Our starting design is an 80-residue helical minibinder, and the prediction finds no settled way for it to sit on its target, an Arc family DNA-binding protein from Rhizobiaceae. Every structure and outcome here is computed, with no laboratory measurement behind it.

The target sequence is: MAESIQTGRGSDKFVIRLPDGLREEIKAAAKENGRSMNTEIVARLSGDPKTLRDQFAGQALSGMLAADEKRALSPEVAAVSAYRSADAMLAARKGGA

The starting binder is: MSEEERKRRLEEIKKELKIIEKKHGGDFSTMIEVLEDLKKYGASIKVFIANLKIFAKPIKEDHPKVFKDLEKLIEALKNQ

Computed backbone of the complex, before any changes:
């Protein structure tokens, strides 16, 4: 297994205790995502953009396609626009909107 | 709707968004770029409204005054 996905030189390690059931949840999620538990944990602690950005993009895509009765948006255009909307949502949430 | 009507509606949305920016601060430039792209591809006003609703959802708890003004804009657009 590669240990270097989020590491540069001098990677740190430490021991933590997890609530009951969380270890197994992380193990299952890591397996589903095709990555180690370490990488899964690091992704989640780093504010995994995939979970939030993908969620916002999915919401945006669903809403735009449902409203696009004349099918003006090709699937490719809709997907690109959905991720741009997700980026706008992330920015607005953080601060300046 | 016609391309000219779509352009007019987007300019109204942009004007209202800039008023909200001035009143509360913030930066809607990315959202405006998204709407400009959707206009370019022929999207209807319903798509613009859907996008504004989606944009407003994540700011409700952190920016309730901005959210309230965005909801007013959305309702005004639905009633045209």
């Amino acid at each position: 297994m590669a240990e270097s996905i989020q590491t540069g030189r001098g990677s740190d390690k430490f021991v933590i205790r997890l609530p009951d059931g969380l270890r197994e949840e992380i193990k299952a999620a890591a397996k589903e995502n095709g990555r180690s538990m370490n990488t899964e944990i690091v992704a989640r602690l780093s504010g995994d953009p995939k979970t939030l950005r993908d969620q916002f993009a999915g919401q945006a895509l669903s809403g735009m396609l449902a409203a696009d009765e004349k099918r003006a948006l090709s699937p490719e255009v809709a997907a690109v626009s959905a991720y741009r909307s997700a980026d706008a949502m992330l920015a607005a949430r953080k601060g300046g909107a | 709707m016609s391309e000219e009507e779509r352009k007019r509606r987007l300019e109204e949305i942009k004007k209202e968004l800039k008023i909200i920016e001035k009143k509360h601060g913030g930066d809607f430039s990315t959202m405006i770029e998204v709407l400009e792209d959707l206009k370019k591809y022929g999207a209807s006003i319903k798509v613009f409204i859907a996008n504004l609703k989606i944009f407003a959802k994540p700011i409700k708890e952190d920016h309730p005054k901005v959210f309230k003004d965005l909801e007013k804009l959305i309702e005004a657009l639905k009633n045209q």

Each candidate carries mutations to the template, the best binder so far.

## Candidate 1: positions 27 and 31

We begin with aspartate 27 to threonine, in a binder loop, and methionine 31 to arginine, in helix 2. Neither original residue has a reliable partner. The pair underperforms in silico and is dropped. Docking remains uncertain, so contacts offer no explanation.

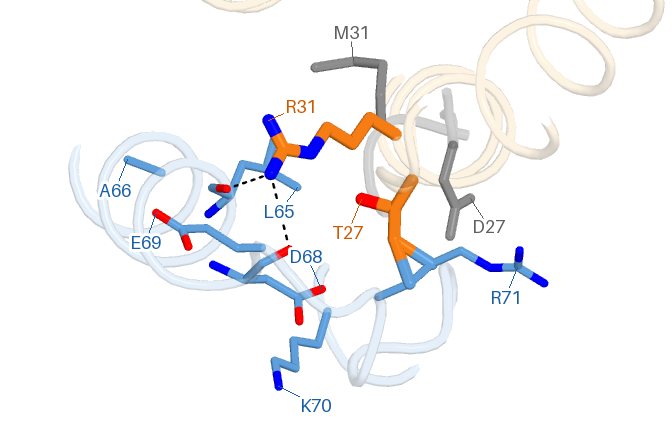
Methionine 31 to arginine and aspartate 27 to threonine near target residues Leu65 to Arg71, with the old binder overlaid on the new pose (old side chains gray, new orange, target blue). Only one of the repeated predictions is pictured each time, with dashes for its possible hydrogen bonds; some don't hold up in repeat predictions, and the text doesn't count them.

## Candidate 2: position 26

Next is glycine 26 to valine, in the same loop, again without known contacts. Predicted affinity is about the same. The bulkier, less flexible residue brings no dependable pose, and the template stays.

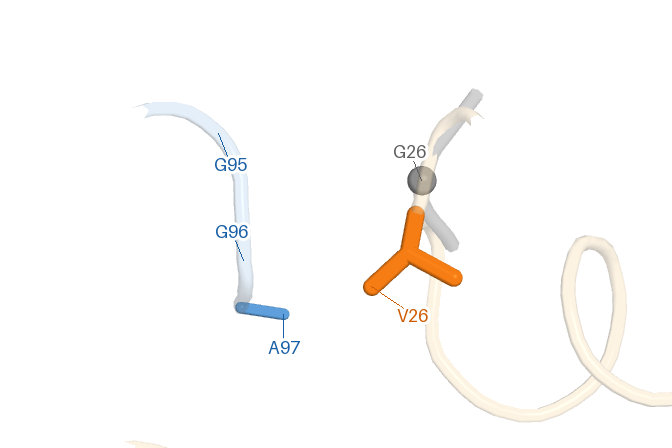
Glycine 26 to valine, with the target's Gly95, Gly96 and Ala97.

## Candidate 3: positions 26 and 51

This candidate combines glycine 26 to glutamate with asparagine 51 to histidine, in helix 3. Neither site has an established partner yet. In silico, little changes. The binder's placement is still unresolved, and we keep neither mutation.

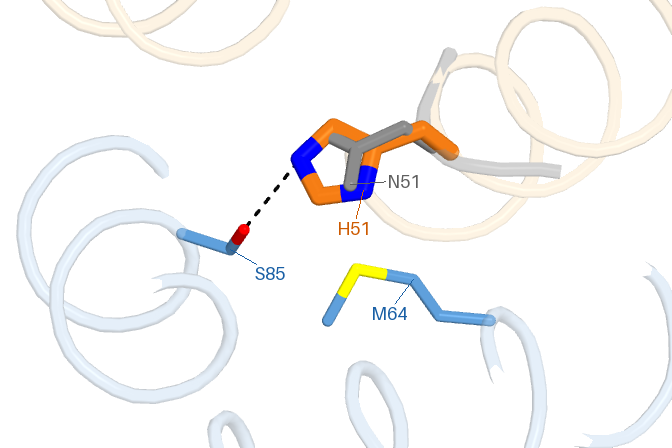
Asparagine 51 to histidine, with the target's Met64 and Ser85.

## Candidate 4: position 58

Further along helix 3 comes proline 58 to threonine, where the proline's contacts are likewise unknown. The candidate is expected to bind about as well as the template. Thr58 does rest against the target's Phe56 and Met89, but that earns no clear advantage, and it is set aside.

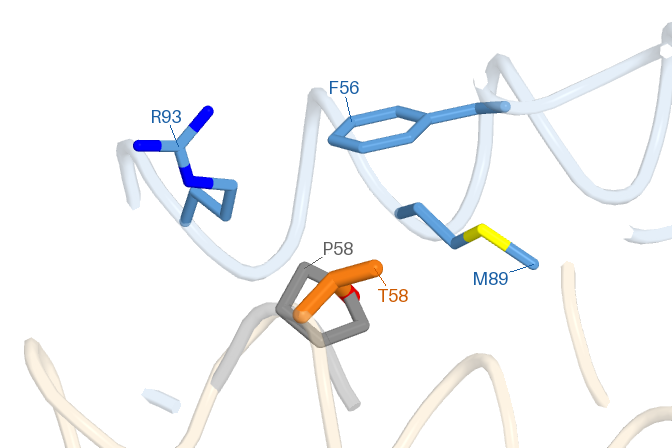
Proline 58 to threonine, with the target's Phe56, Met89 and Arg93.

## Candidate 5: position 54

Now we try isoleucine 54 to threonine, also in helix 3 and also without a trustworthy contact. This candidate outperforms in silico and becomes the template. The binder now docks, with Thr54 against the target's Gln59, Ala60 and Met89. Threonine is branched like isoleucine but smaller and more polar, which may suit a tight, partly polar site.

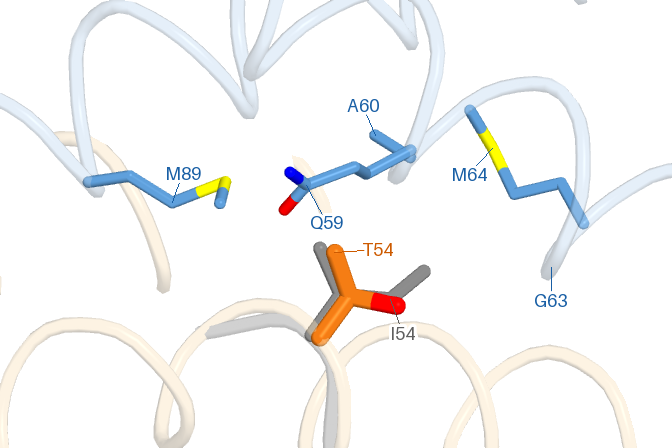
Isoleucine 54 to threonine, with the target's Gln59, Ala60 and Met89.

## Candidate 6: position 63

The mutation is histidine 63 to arginine. This loop histidine hydrogen-bonds to the backbone of the target's Gly95 and lies against Gly96 and Ala97. Predicted affinity is essentially unchanged. Arg63 touches only Gly95, while the binder's Asp62 gains a salt bridge to the target's Arg93. Loss and gain may cancel, and we keep histidine.

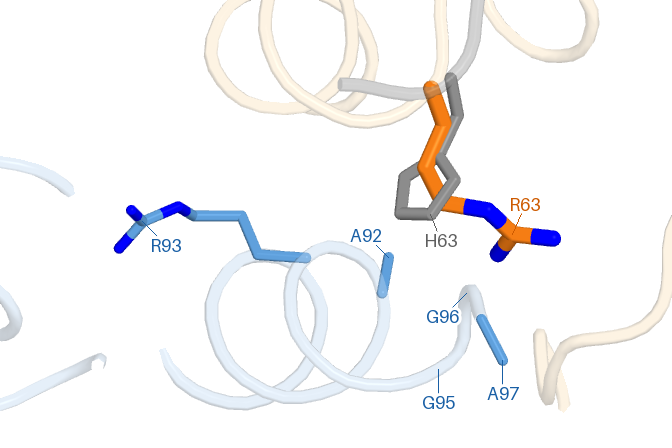
Histidine 63 to arginine, with the target's Arg93, Gly95, Gly96 and Ala97.

## Candidate 7: position 50

Consider alanine 50 to serine, in helix 3, where the alanine grazes the target's Gly63 and Ala67. The result is expected to be a weaker binder, so alanine stays. Ser50 hydrogen-bonds to the backbone of Gly63, but the binder's His63 loses its bond to the target's Gly95. Fitting a hydroxyl between closely spaced helices may shift the binder, costing more than the new bond returns.

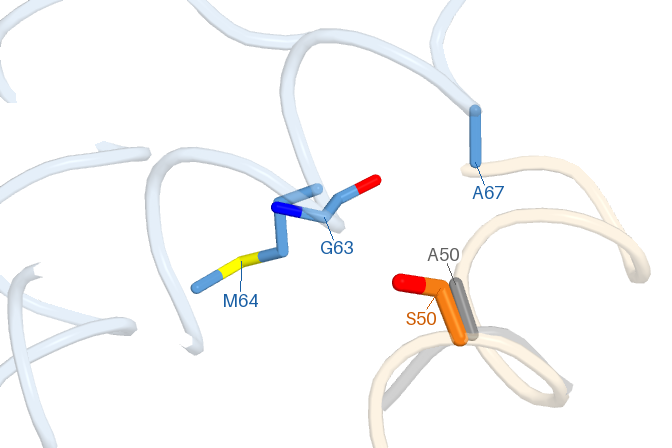
Alanine 50 to serine, with the target's Gly63, Met64 and Ala67.

## Candidate 8: positions 4 and 31

Here glutamate 4 to lysine joins methionine 31 to tyrosine. Glu4, in helix 1, has no lasting contact, and Met31 only brushes the target's Ala88. Predicted affinity is higher, and both mutations enter the template.

Lys4 stays off the interface, while Tyr31 settles onto Ala88. The binder's Val47 and Asn51 gain packing against the target's Met64, although His63 loses its bond to the target's Gly95. A broad ring covering a small alanine is a plausible reason, but neither mutation is tested alone.

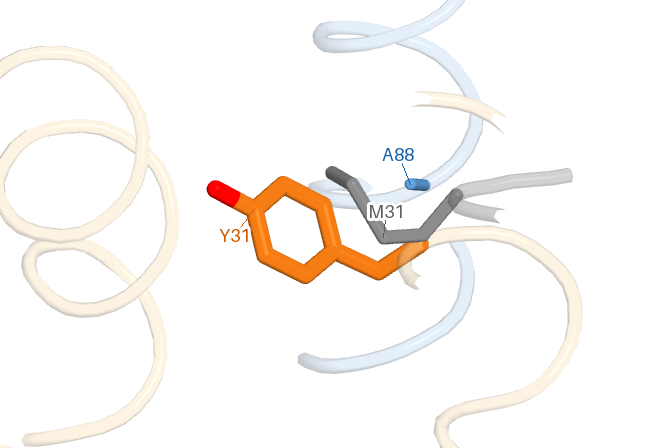
Methionine 31 to tyrosine, with the target's Ala88.

## Candidate 9: position 43

We turn to alanine 43 to methionine, at a loop position just within reach of the target's Leu73. It underperforms in silico and is discarded. Met43 lies against the target's Ala72 and Leu73, but the binder's Leu38 loses its hold on Leu73. The longer side chain seems to displace a useful hydrophobic contact.

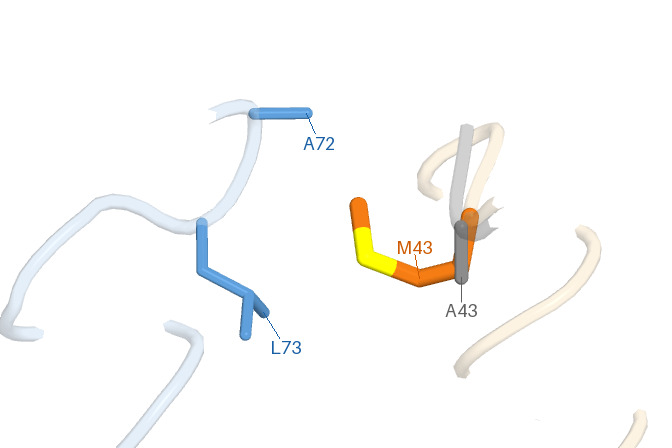
Alanine 43 to methionine, with the target's Ala72 and Leu73.

## Candidate 10: position 33

In helix 2, glutamate 33 to aspartate shortens a side chain that forms a salt bridge with the target's Arg84. Predicted affinity holds roughly level. Asp33 keeps the charge but scarcely reaches Arg84, suggesting that this bridge contributes little. The template retains glutamate.

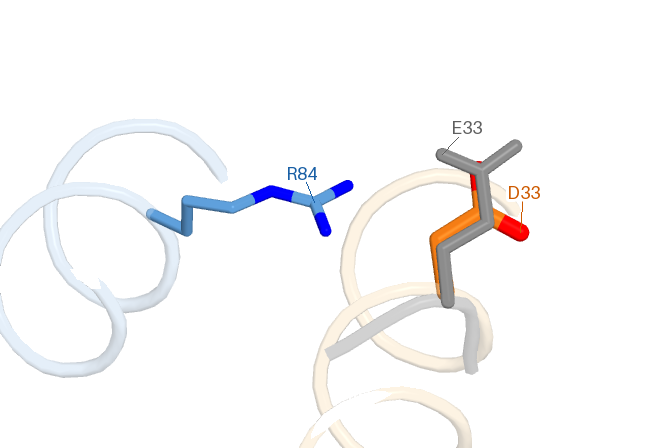
Glutamate 33 to aspartate, with the target's Arg84.

## Candidate 11: positions 51 and 54

This candidate pairs asparagine 51 to isoleucine with threonine 54 to isoleucine. Asn51 touches the target's Met64 and hydrogen-bonds to Ser85, while Thr54 meets Gln59, Ala60 and Met89. Predicted affinity is far lower, and the pair is rejected.

The binder no longer docks convincingly. Isoleucine cannot make asparagine's side-chain hydrogen bond, and at 54 it reverses the mutation that established the pose. Either could contribute.

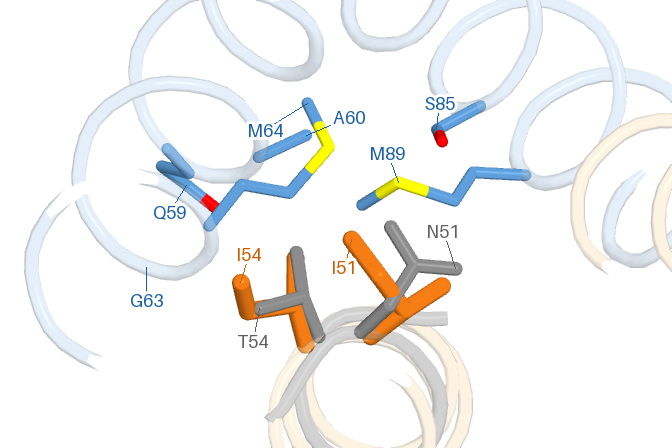
Threonine 54 to isoleucine and asparagine 51 to isoleucine, with the target's Gln59, Ala60, Met64, Ser85 and Met89.

## Candidate 12: position 33

With glutamate 33 to glutamine, the partner of the target's Arg84 keeps its length and loses its charge. The candidate matches the template in silico, more or less, and is not adopted. Gln33 makes only a glancing contact with Arg84. As with aspartate, the bridge appears dispensable.

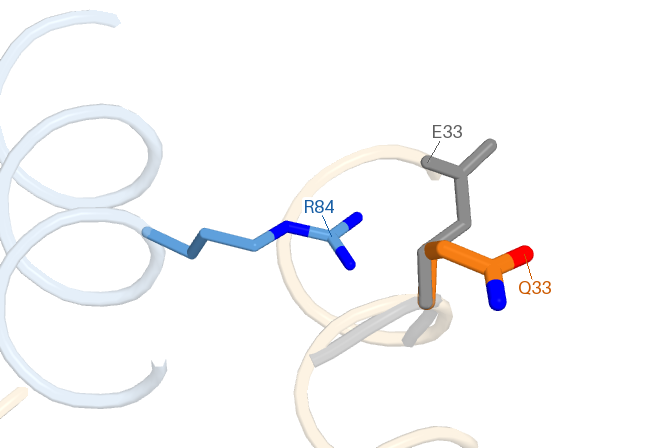
Glutamate 33 to glutamine, with the target's Arg84.

## Candidate 13: position 58

Now take proline 58 to glycine. In the docked template, this proline presses against the target's Phe56, Met89 and Arg93. The candidate is expected to be a stronger binder and becomes our template.

Gly58 hardly touches those residues, but its neighbors gain: Ile59 and Asp62 pack against the target's Arg93, and His63 hydrogen-bonds to the backbone of the target's Ala92. Removing bulk probably lets helix 3 approach more closely. That fits the lack of benefit from threonine, although it was tried on an earlier template.

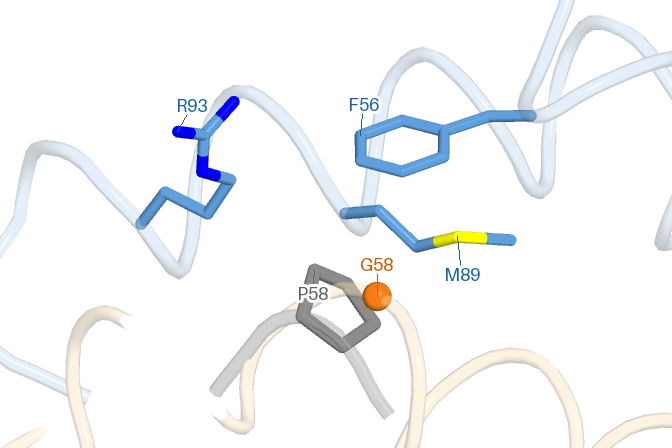
Proline 58 to glycine, with the target's Phe56, Met89 and Arg93.

## Candidate 14: positions 34 and 59

Two conservative mutations come together, valine 34 to isoleucine and isoleucine 59 to valine. Val34, in helix 2, sits against the target's Arg84 and Ser85, and Ile59, in helix 3, against Arg93. The pair underperforms by a wide margin in silico and is dropped.

Ile34 keeps Arg84 but loses Ser85, and Val59 merely skims the target's Met89, Ala92 and Arg93. An extra carbon may crowd one site while a missing carbon loosens the other, though we cannot separate the effects.

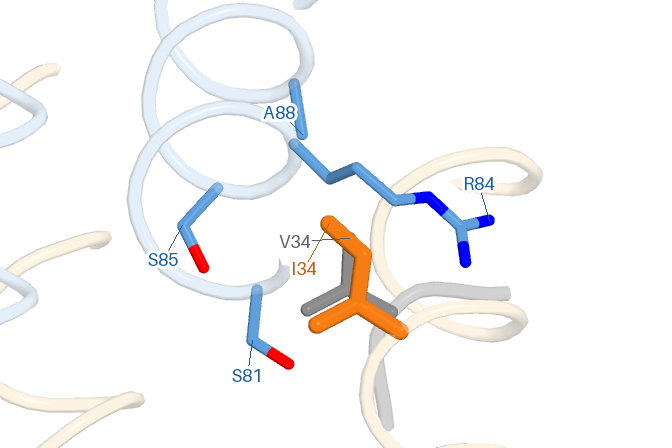
Valine 34 to isoleucine, with the target's Ser81, Arg84, Ser85 and Ala88.

## Candidate 15: positions 31 and 43

Here we have tyrosine 31 to histidine and alanine 43 to methionine. Tyr31 covers the target's Ala88, and Ala43 lightly touches Leu73. This is expected to be a much weaker binder, so the template stands. No reliable pose remains. Met43 was already unfavorable alone, and the smaller, more polar ring at 31 may add to the damage.

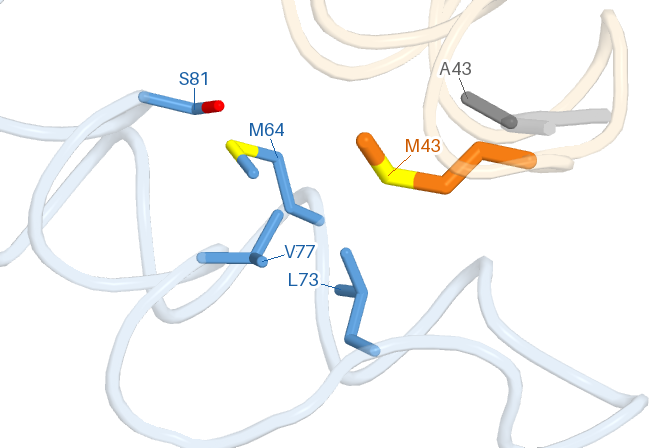
Alanine 43 to methionine, with the target's Met64, Leu73, Val77 and Ser81.

## Candidate 16: positions 57 and 62

In helix 3, lysine 57 to asparagine accompanies aspartate 62 to glutamate. Lys57 has no consistent partner, while Asp62 packs against the target's Arg93 and forms a salt bridge with it. Predicted affinity is higher, and both mutations are kept.

Asn57 also lacks a steady contact, Glu62 preserves both interactions, and the backbone of the binder's Gly58 gains a hydrogen bond to Arg93. Glutamate's extra reach may position the arginine better, but an indirect effect of Asn57 is also possible.

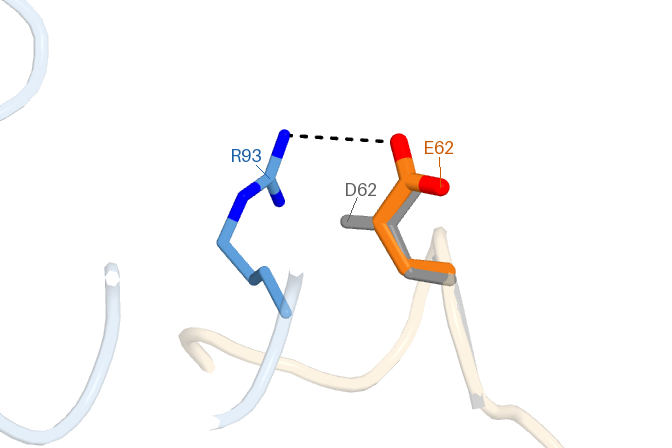
Aspartate 62 to glutamate, with the target's Arg93.

## What this target wants

Candidate 16 is the best design overall. It carries Lys4, Tyr31, Thr54, Asn57, Gly58 and Glu62, has a confidently predicted interface, and far outperforms the start in silico.

Its sequence is: MSEKERKRRLEEIKKELKIIEKKHGGDFSTYIEVLEDLKKYGASIKVFIANLKTFANGIKEEHPKVFKDLEKLIEALKNQ

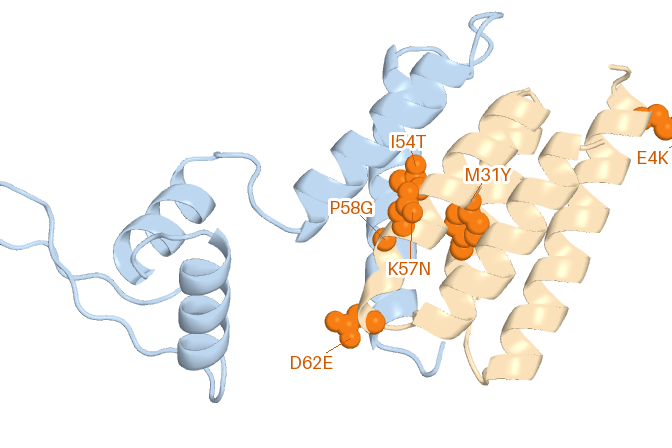
The whole final complex, with the target pale blue, the binder pale orange and side chains that differ from the start as orange spheres.

The predictions favor a close fit along binder helix 3, with small residues facing the target: alanine at 50, threonine at 54 and glycine at 58. Around them, Val47 and Asn51 meet the target's Met64, Asn51 hydrogen-bonds to Ser85, and Phe55 covers the target's Ala88, Met89 and Ala92. The target's Arg93 gathers hydrophobic packing from Ile59, a salt bridge from an acidic residue at 62, and a backbone hydrogen bond from Gly58. The binder's His63 bonds to the backbone of the target's tail, though arginine does about as well.

On helix 2, the favored design has an aromatic residue at 31 over the target's Ala88, a compact valine at 34, and hydrophobic Leu38 and Tyr41 against the target's Leu73 and Val77. The binder's Asp37 and Lys46 pair with the target's Arg84 and Glu69, respectively, but neither is tested, and the charge at 33 appears optional.

The predictions disfavor serine at 50, methionine at 43, isoleucines at 51 and 54 together, and the combined exchange of valine and isoleucine at 34 and 59. Above all, they favor side chains that leave room for their neighbors to reach the target.